The target, a MarR-family DNA-binding transcriptional regulator from Alphaproteobacteria, has this sequence: MKRSEISLVALRRILRATELYGRELARAAGLTPVQIRVLQVLDGPDILTPKAIAARMGVSQATMTTLIDRLVAKGLVERQRSETDRRQMNVRVTEAGRAALARAPDPLHDRYVSAFEALPDWEQAMIVAALERVAGLLDAGHLDASPVLDLGDLRKSP

The starting design is a 66-residue minibinder: QELSPEELFEEFKEALEEYIIVDDPDDDDLEEAYDKLQKASDALVENSGDPSETLAAPYFLFFVFF

Predicted structure:
Amino acid sequence: MKRSEISLVALRRILRATELYGRELARAAGLTPVQIRVLQVLDGPDILTPKAIAARMGVSQATMTTLIDRLVAKGLVERQRSETDRRQMNVRVTEAGRAALARAPDPLHDRYVSAFEALPDWEQAMIVAALERVAGLLDAGHLDASPVLDLGDLRKSP
Amino acid sequence: QELSPEELFEEFKEALEEYIIVDDPDDDDLEEAYDKLQKASDALVENSGDPSETLAAPYFLFFVFF
């Protein structure tokens, strides 16, 4: 097997591991992985409207509205009219929503960061350099302008 | 007989939307929707032929689930 193929297999294993962790923690919180992820995004520092989230995920606004309605029905999210644009309804996480997030700690962040920070400084630098190099090699427009976790629209090649 | 890249992408989006709206984490429908989404993602990746596009769908799923 070529080293390039071995590298892609390793990368897919990393991505699948993060999916498995997300599913385990979401189940512990009594929510689906998507519901937890949307709560995390809404609780984050960036103000993203449901429309912006739907566009980034490549799904319809109707689907995102359905998801948001279910979070509202669970008392985890609430709608507020924007003070700057009254046509826009902002969505924010409630206190109950933040409590649900606290019961579902981020497994990748908790386990990975703890293990990573325990490594010698030279090994931390090596891993960061390797990951940044891999990100550069995967440059398909979407990766040039953003961190790995800030993906744009999925694009098809002609 | 085989789906075009555009048809594969639409099947992926449909599977993603079905997965997103599952409400109950303990429902067998969640596992079924996830499996369908994975199969659609794999089909899209296999049809791509571009290494960066081969990984684009997994990155999209990572954003959604991480």

The site is largely helical, with nonpolar target residues such as Leu11, Leu15, Val34 and Met57 alongside charged ones such as Arg23, Arg37 and Lys74. The binder meets it with three helices and adjoining loops. All structures and binding effects described here are predicted rather than measured.

## Step 1

The binder takes tryptophan in place of Ile21, serine for Val22, arginine for Tyr34 and phenylalanine for Leu55, and the calculation strongly disfavors the result. No reliable binding arrangement emerges. Ile21 originally rests against the target's Thr66, where tryptophan may be too bulky, but any of the substitutions could be responsible.

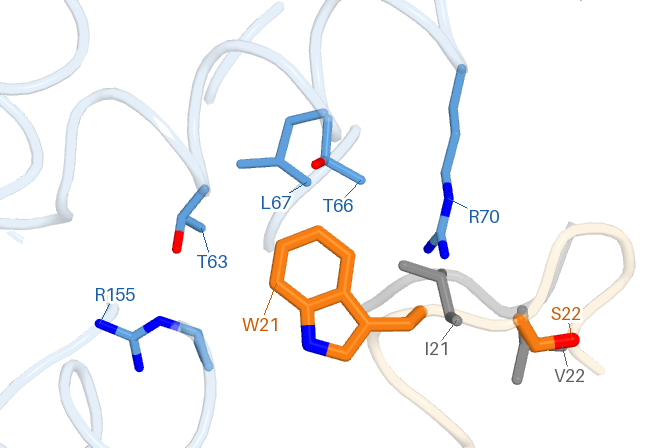
Tryptophan replacing Ile21 and serine replacing Val22, near target Thr66 and Arg70, with old side chains gray, new ones orange and target residues blue. Here and below, any dashes link polar atoms that lie close in one sampled model; the description keeps to bonds found in a majority of the models.

## Step 2

Aspartate in place of Ile21, leucine for Pro25, tyrosine for Phe63 and isoleucine for Val64 come out far behind in the prediction. Again the placement is uncertain. Losing proline's rigidity in the loop lying over target Gly30 to Thr32 is one possible cause.

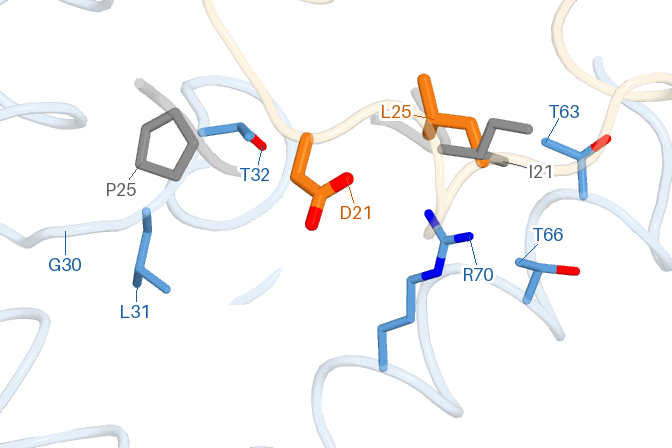
Leucine replacing Pro25 and aspartate replacing Ile21, overlaid on the earlier pose near target Leu31 and Thr66.

## Step 3

Isoleucine in place of Pro5 and alanine in place of Pro58 leave the prediction essentially level. The binder shifts, but neither proline offers much contact to lose: Pro5 has no lasting partner, and Pro58 only grazes target Arg12 and Leu15.

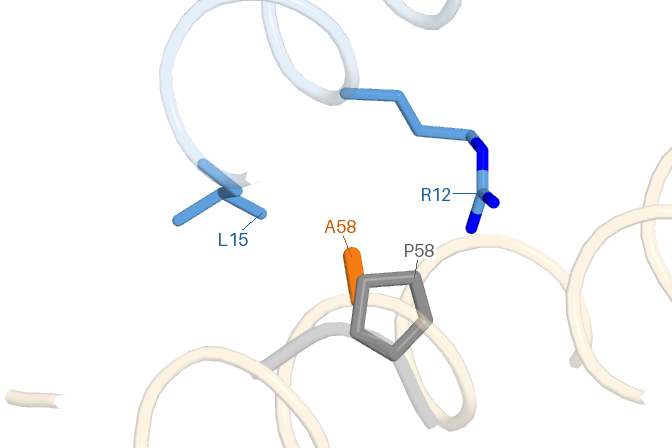
Alanine replacing Pro58, near target Arg12 and Leu15.

## Step 4

Glutamine in place of Leu16 and Leu55, tryptophan for Pro58 and asparagine for Phe65 are favored by the calculation, and all carry forward. The binder repositions, and Trp58 lies against target Leu11, Leu15 and Leu138, plausibly covering a greasy patch that proline and alanine cannot fill. Gln16, Gln55 and Asn65 hydrogen-bond to the target backbone at Met57, Asp139 and Glu19, respectively, so credit cannot go to tryptophan alone.

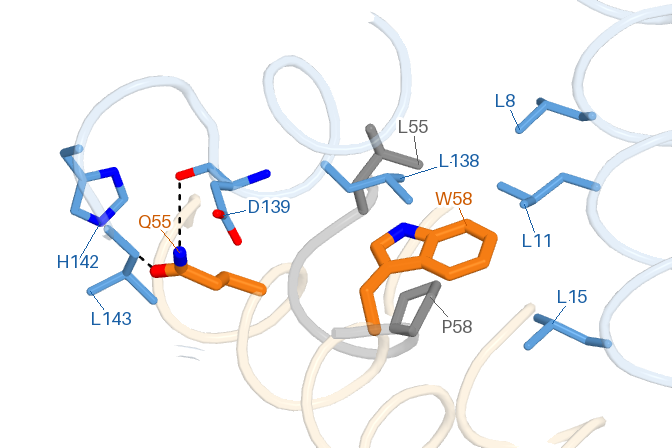
Glutamine replacing Leu55 and tryptophan replacing Pro58 near target Leu11, Leu15 and Asp139, with the old binder overlaid on the new pose.

## Step 5

With alanine in place of Asp23, phenylalanine for Tyr34, tyrosine for Trp58 and lysine for Phe62, the design falls far behind in the prediction. Ala23 forfeits a hydrogen bond to target Gln35 and a salt bridge to Lys74. As the binder shifts, Tyr58 reaches only Leu138 of the target's leucine patch, and Lys62, whose charge probably suits that surface poorly, disengages.

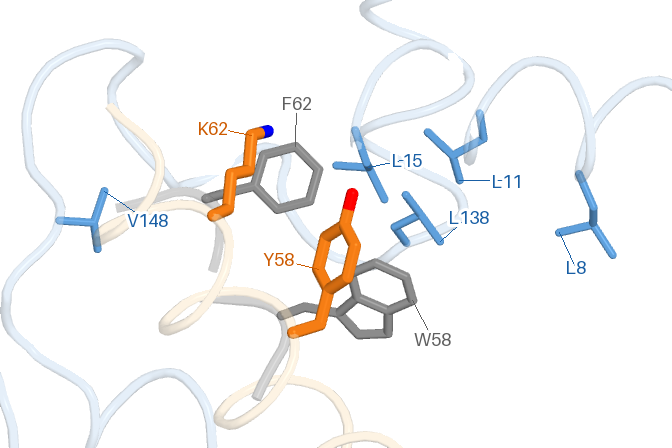
Tyrosine replacing Trp58 and lysine replacing Phe62, near target Leu11, Leu15 and Leu138.

## Step 6

The calculation disfavors glutamate in place of Ile21, phenylalanine for Tyr34, lysine for Glu46 and tyrosine for Phe66. Reversing the charge at position 46 removes a salt bridge to target Arg12, and Tyr66 loses its footing on Thr18. Glu21 keeps the hydrogen bond to target Arg70, which uses the binder's backbone.

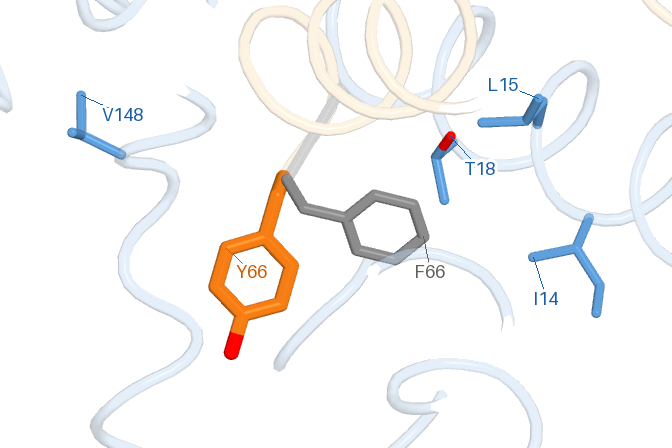
Tyrosine replacing Phe66, near target Ile14 and Thr18.

## Step 7

Proline in place of Ile21, histidine for Glu31, glutamine for Tyr34 and alanine for Val64 are heavily disfavored by the calculation. No trustworthy complex is available to inspect. Proline could distort the first helix where its backbone meets target Arg70, though that is conjecture.

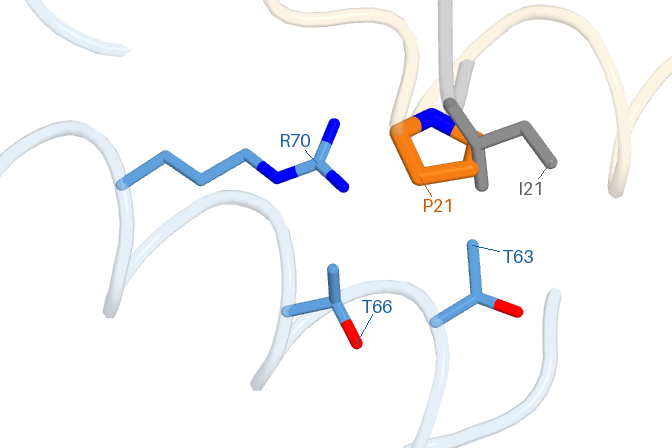
Proline replacing Ile21, near target Thr66 and Arg70.

## Step 8

Tyrosine in place of Lys13 and Val22, glutamate for Asp23 and phenylalanine for Pro25 land far behind in the prediction. The model finds no convincing fit. Most of these substitutions enlarge side chains in one loop, perhaps crowding its approach to target Gln35 and Lys74.

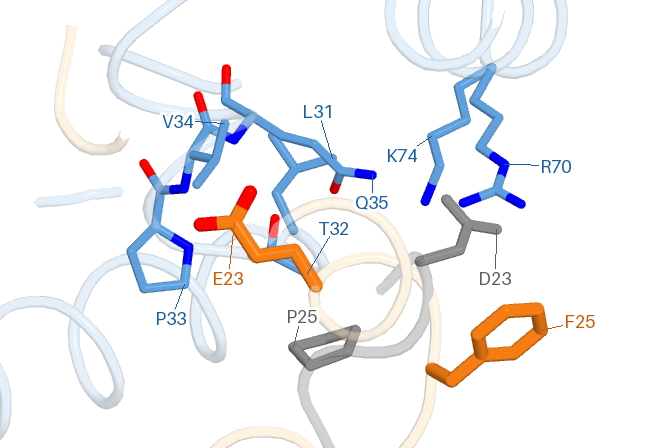
Glutamate replacing Asp23 and phenylalanine replacing Pro25, overlaid on the earlier pose near target Thr32, Gln35 and Lys74.

## Step 9

Aspartate in place of Glu31 and glutamate in place of Phe63 come out behind in the prediction. Asp31 still pairs with target Arg23, and Glu63 gains salt bridges to Arg37 and Arg56. However, the ring's contacts with target Val41 and Met57 disappear, suggesting that nonpolar coverage is worth more here than charge pairing.

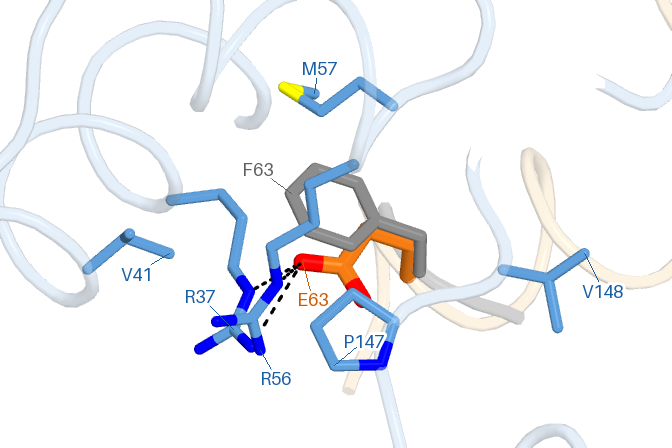
Glutamate replacing Phe63, near target Arg37, Val41, Arg56 and Met57.

## Step 10

Valine in place of Ile20 and phenylalanine in place of Asn65 come out ahead in the prediction, making this the best design so far. Val20 retains target Val34, Met57 and Thr63 but releases Val59 and Leu67. Phe65, the starting residue restored, trades a hydrogen bond for contact with target Pro33 while keeping Thr18 and Glu19. That broader nonpolar contact may explain the gain, although neither substitution is tested alone.

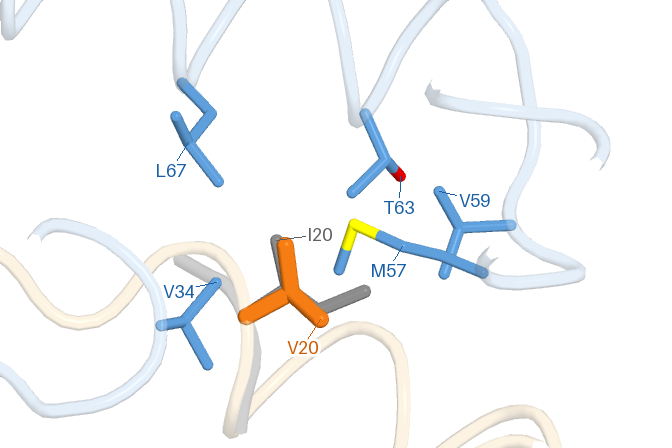
Valine replacing Ile20, near target Val34, Met57 and Thr63.

## Step 11

The calculation disfavors glutamine in place of Glu17, glutamate for both Asp42 and Phe63, and tyrosine for Phe65. Gln17 loses hydrogen bonds to target Ser60 and Thr63, and Glu42 loses the salt bridge to Arg12. Tyr65 preserves its ring contacts, but Glu63 again abandons target Val41, consistent with a preference for phenylalanine there.

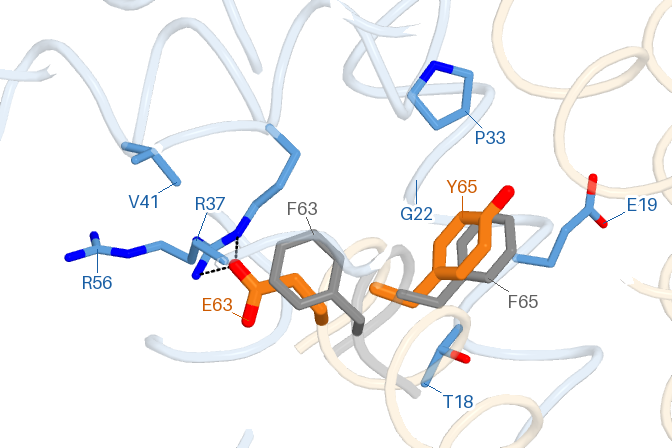
Glutamate replacing Phe63 and tyrosine replacing Phe65, near target Pro33, Arg37 and Val41.

## Step 12

Glutamine in place of Glu17 and proline in place of Glu31 leave the prediction about unchanged. The hydrogen bonds to target Ser60 and Thr63 vanish, as does the salt bridge to Arg23. These polar links appear dispensable, perhaps because water can satisfy the same groups.

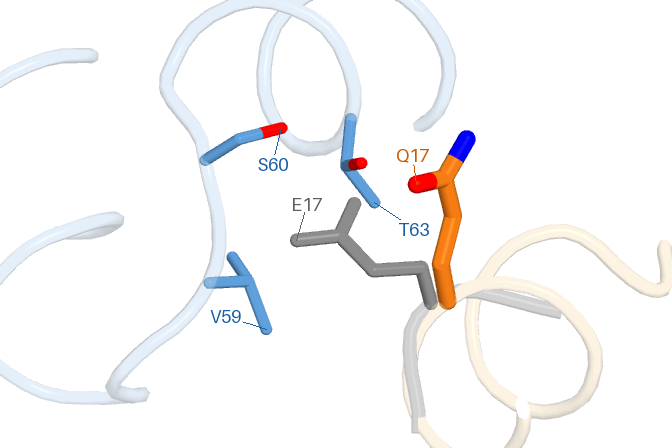
Glutamine replacing Glu17, near target Ser60 and Thr63.

## Step 13

The calculation is indifferent to aspartate in place of Glu17, leucine for Ile21, phenylalanine for Tyr34 and arginine for Gln55. Leu21 and Phe34 preserve contacts with target Thr66 and Glu19, respectively, and Asp17 still hydrogen-bonds to Thr63. Arg55 exchanges target Asp139 for Gly141 and Leu143, suggesting latitude at this position.

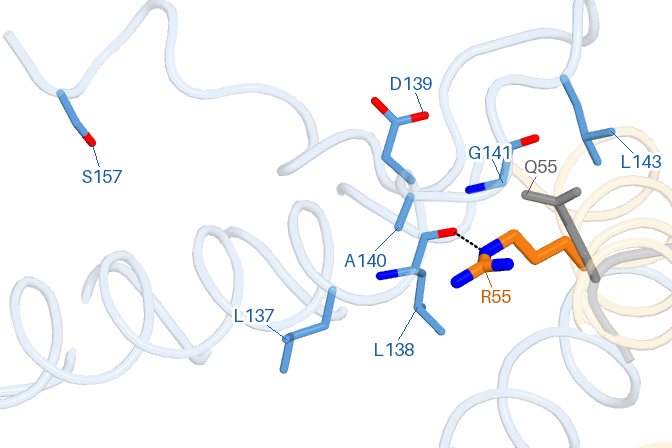
Arginine replacing Gln55, near target Asp139, Gly141 and Leu143.

## Step 14

Threonine in place of Ile21, phenylalanine for Leu30, aspartate for Glu31 and glutamate for Leu61 are disfavored by the calculation. Phe30 adds target Pro33, and Asp31 adds a salt bridge to Arg27. Glu61, however, gives up contact with target Leu15 and sits near the similarly charged Glu19, a likely penalty.

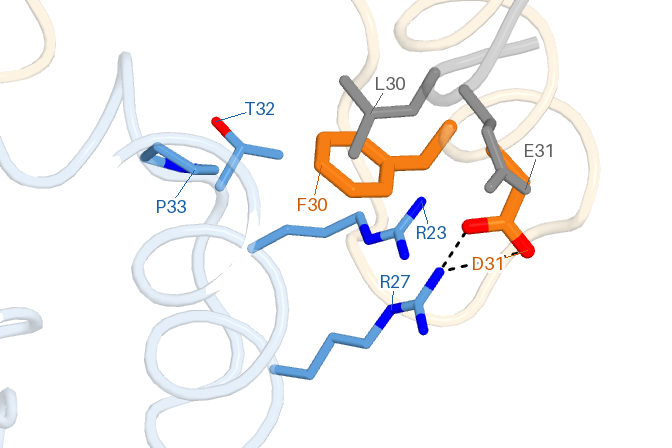
Phenylalanine replacing Leu30 and aspartate replacing Glu31, near target Arg23, Arg27 and Pro33.

## Step 15

Tyrosine in place of Ile21, asparagine for Val22 and Phe66, and valine for Leu61 finish far behind in the prediction. The binder has no dependable placement. As in step 1, a large ring at position 21 accompanies a polar residue at 22, so their effects cannot be separated.

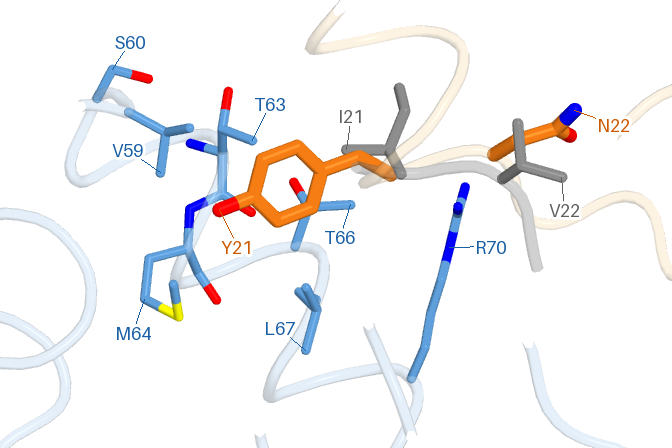
Tyrosine replacing Ile21 and asparagine replacing Val22, overlaid on the earlier pose near target Thr66 and Arg70.

## Step 16

Arginine in place of Glu17 and Gln38, tyrosine for Leu30 and histidine for Tyr59 are favored by the calculation and are kept. Tyr30 extends onto target Pro33, and binder Tyr34 gains a hydrogen bond to Glu19. Yet Arg17 and His59 lose hydrogen bonds, and Arg38 lies against the target's positively charged Arg16. The contacts do not clearly explain the improvement.

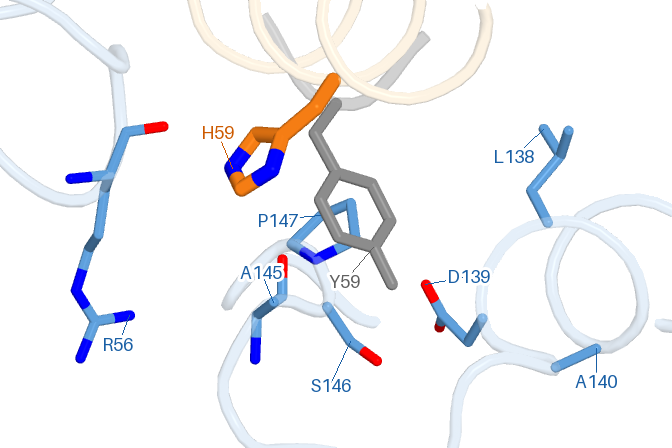
Histidine replacing Tyr59, near target Arg56, Asp139 and Ala140.

## What the target wants

The best design overall combines steps 4, 10 and 16, and comes out far ahead of the start in the prediction, with a confidently modelled interface: QELSPEELFEEFKEAQREYVIVDDPDDDDYEEAYDKLRKASDALVENSGDPSETQAAWHFLFFVFF

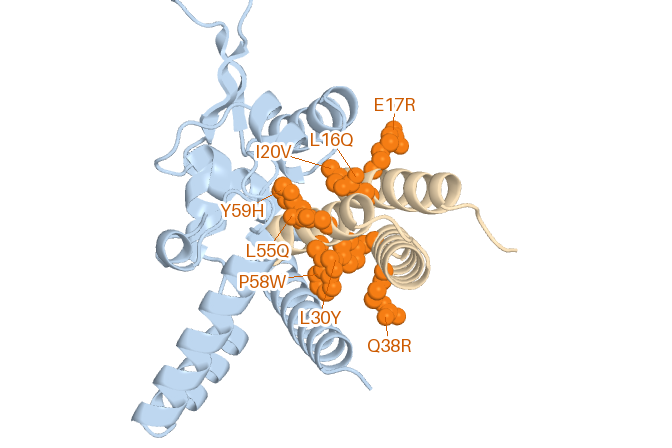
The final complex, with the target pale blue, the binder pale orange and side chains that differ from the start as orange spheres.

The predictions favor large nonpolar side chains along the binder's third helix: Trp58, Leu61 and Phe62 over the target's leucine patch, Phe63 against Val41 and Met57, and Phe65 against Thr18 and Pro33. On the first helix they favor modest aliphatic residues, Val20 by target Val34 and isoleucine or leucine at 21 by Thr66. In the following loop, the favored designs all retain Asp23, paired with target Gln35 and Lys74, and Pro25. Binder positions 17, 31 and 55 seem more tolerant.

The calculations argue against charges at binder positions 61 to 63, rings at 21, and extensive changes to residues 22 to 25. Because substitutions always come in groups, each of these preferences remains an inference.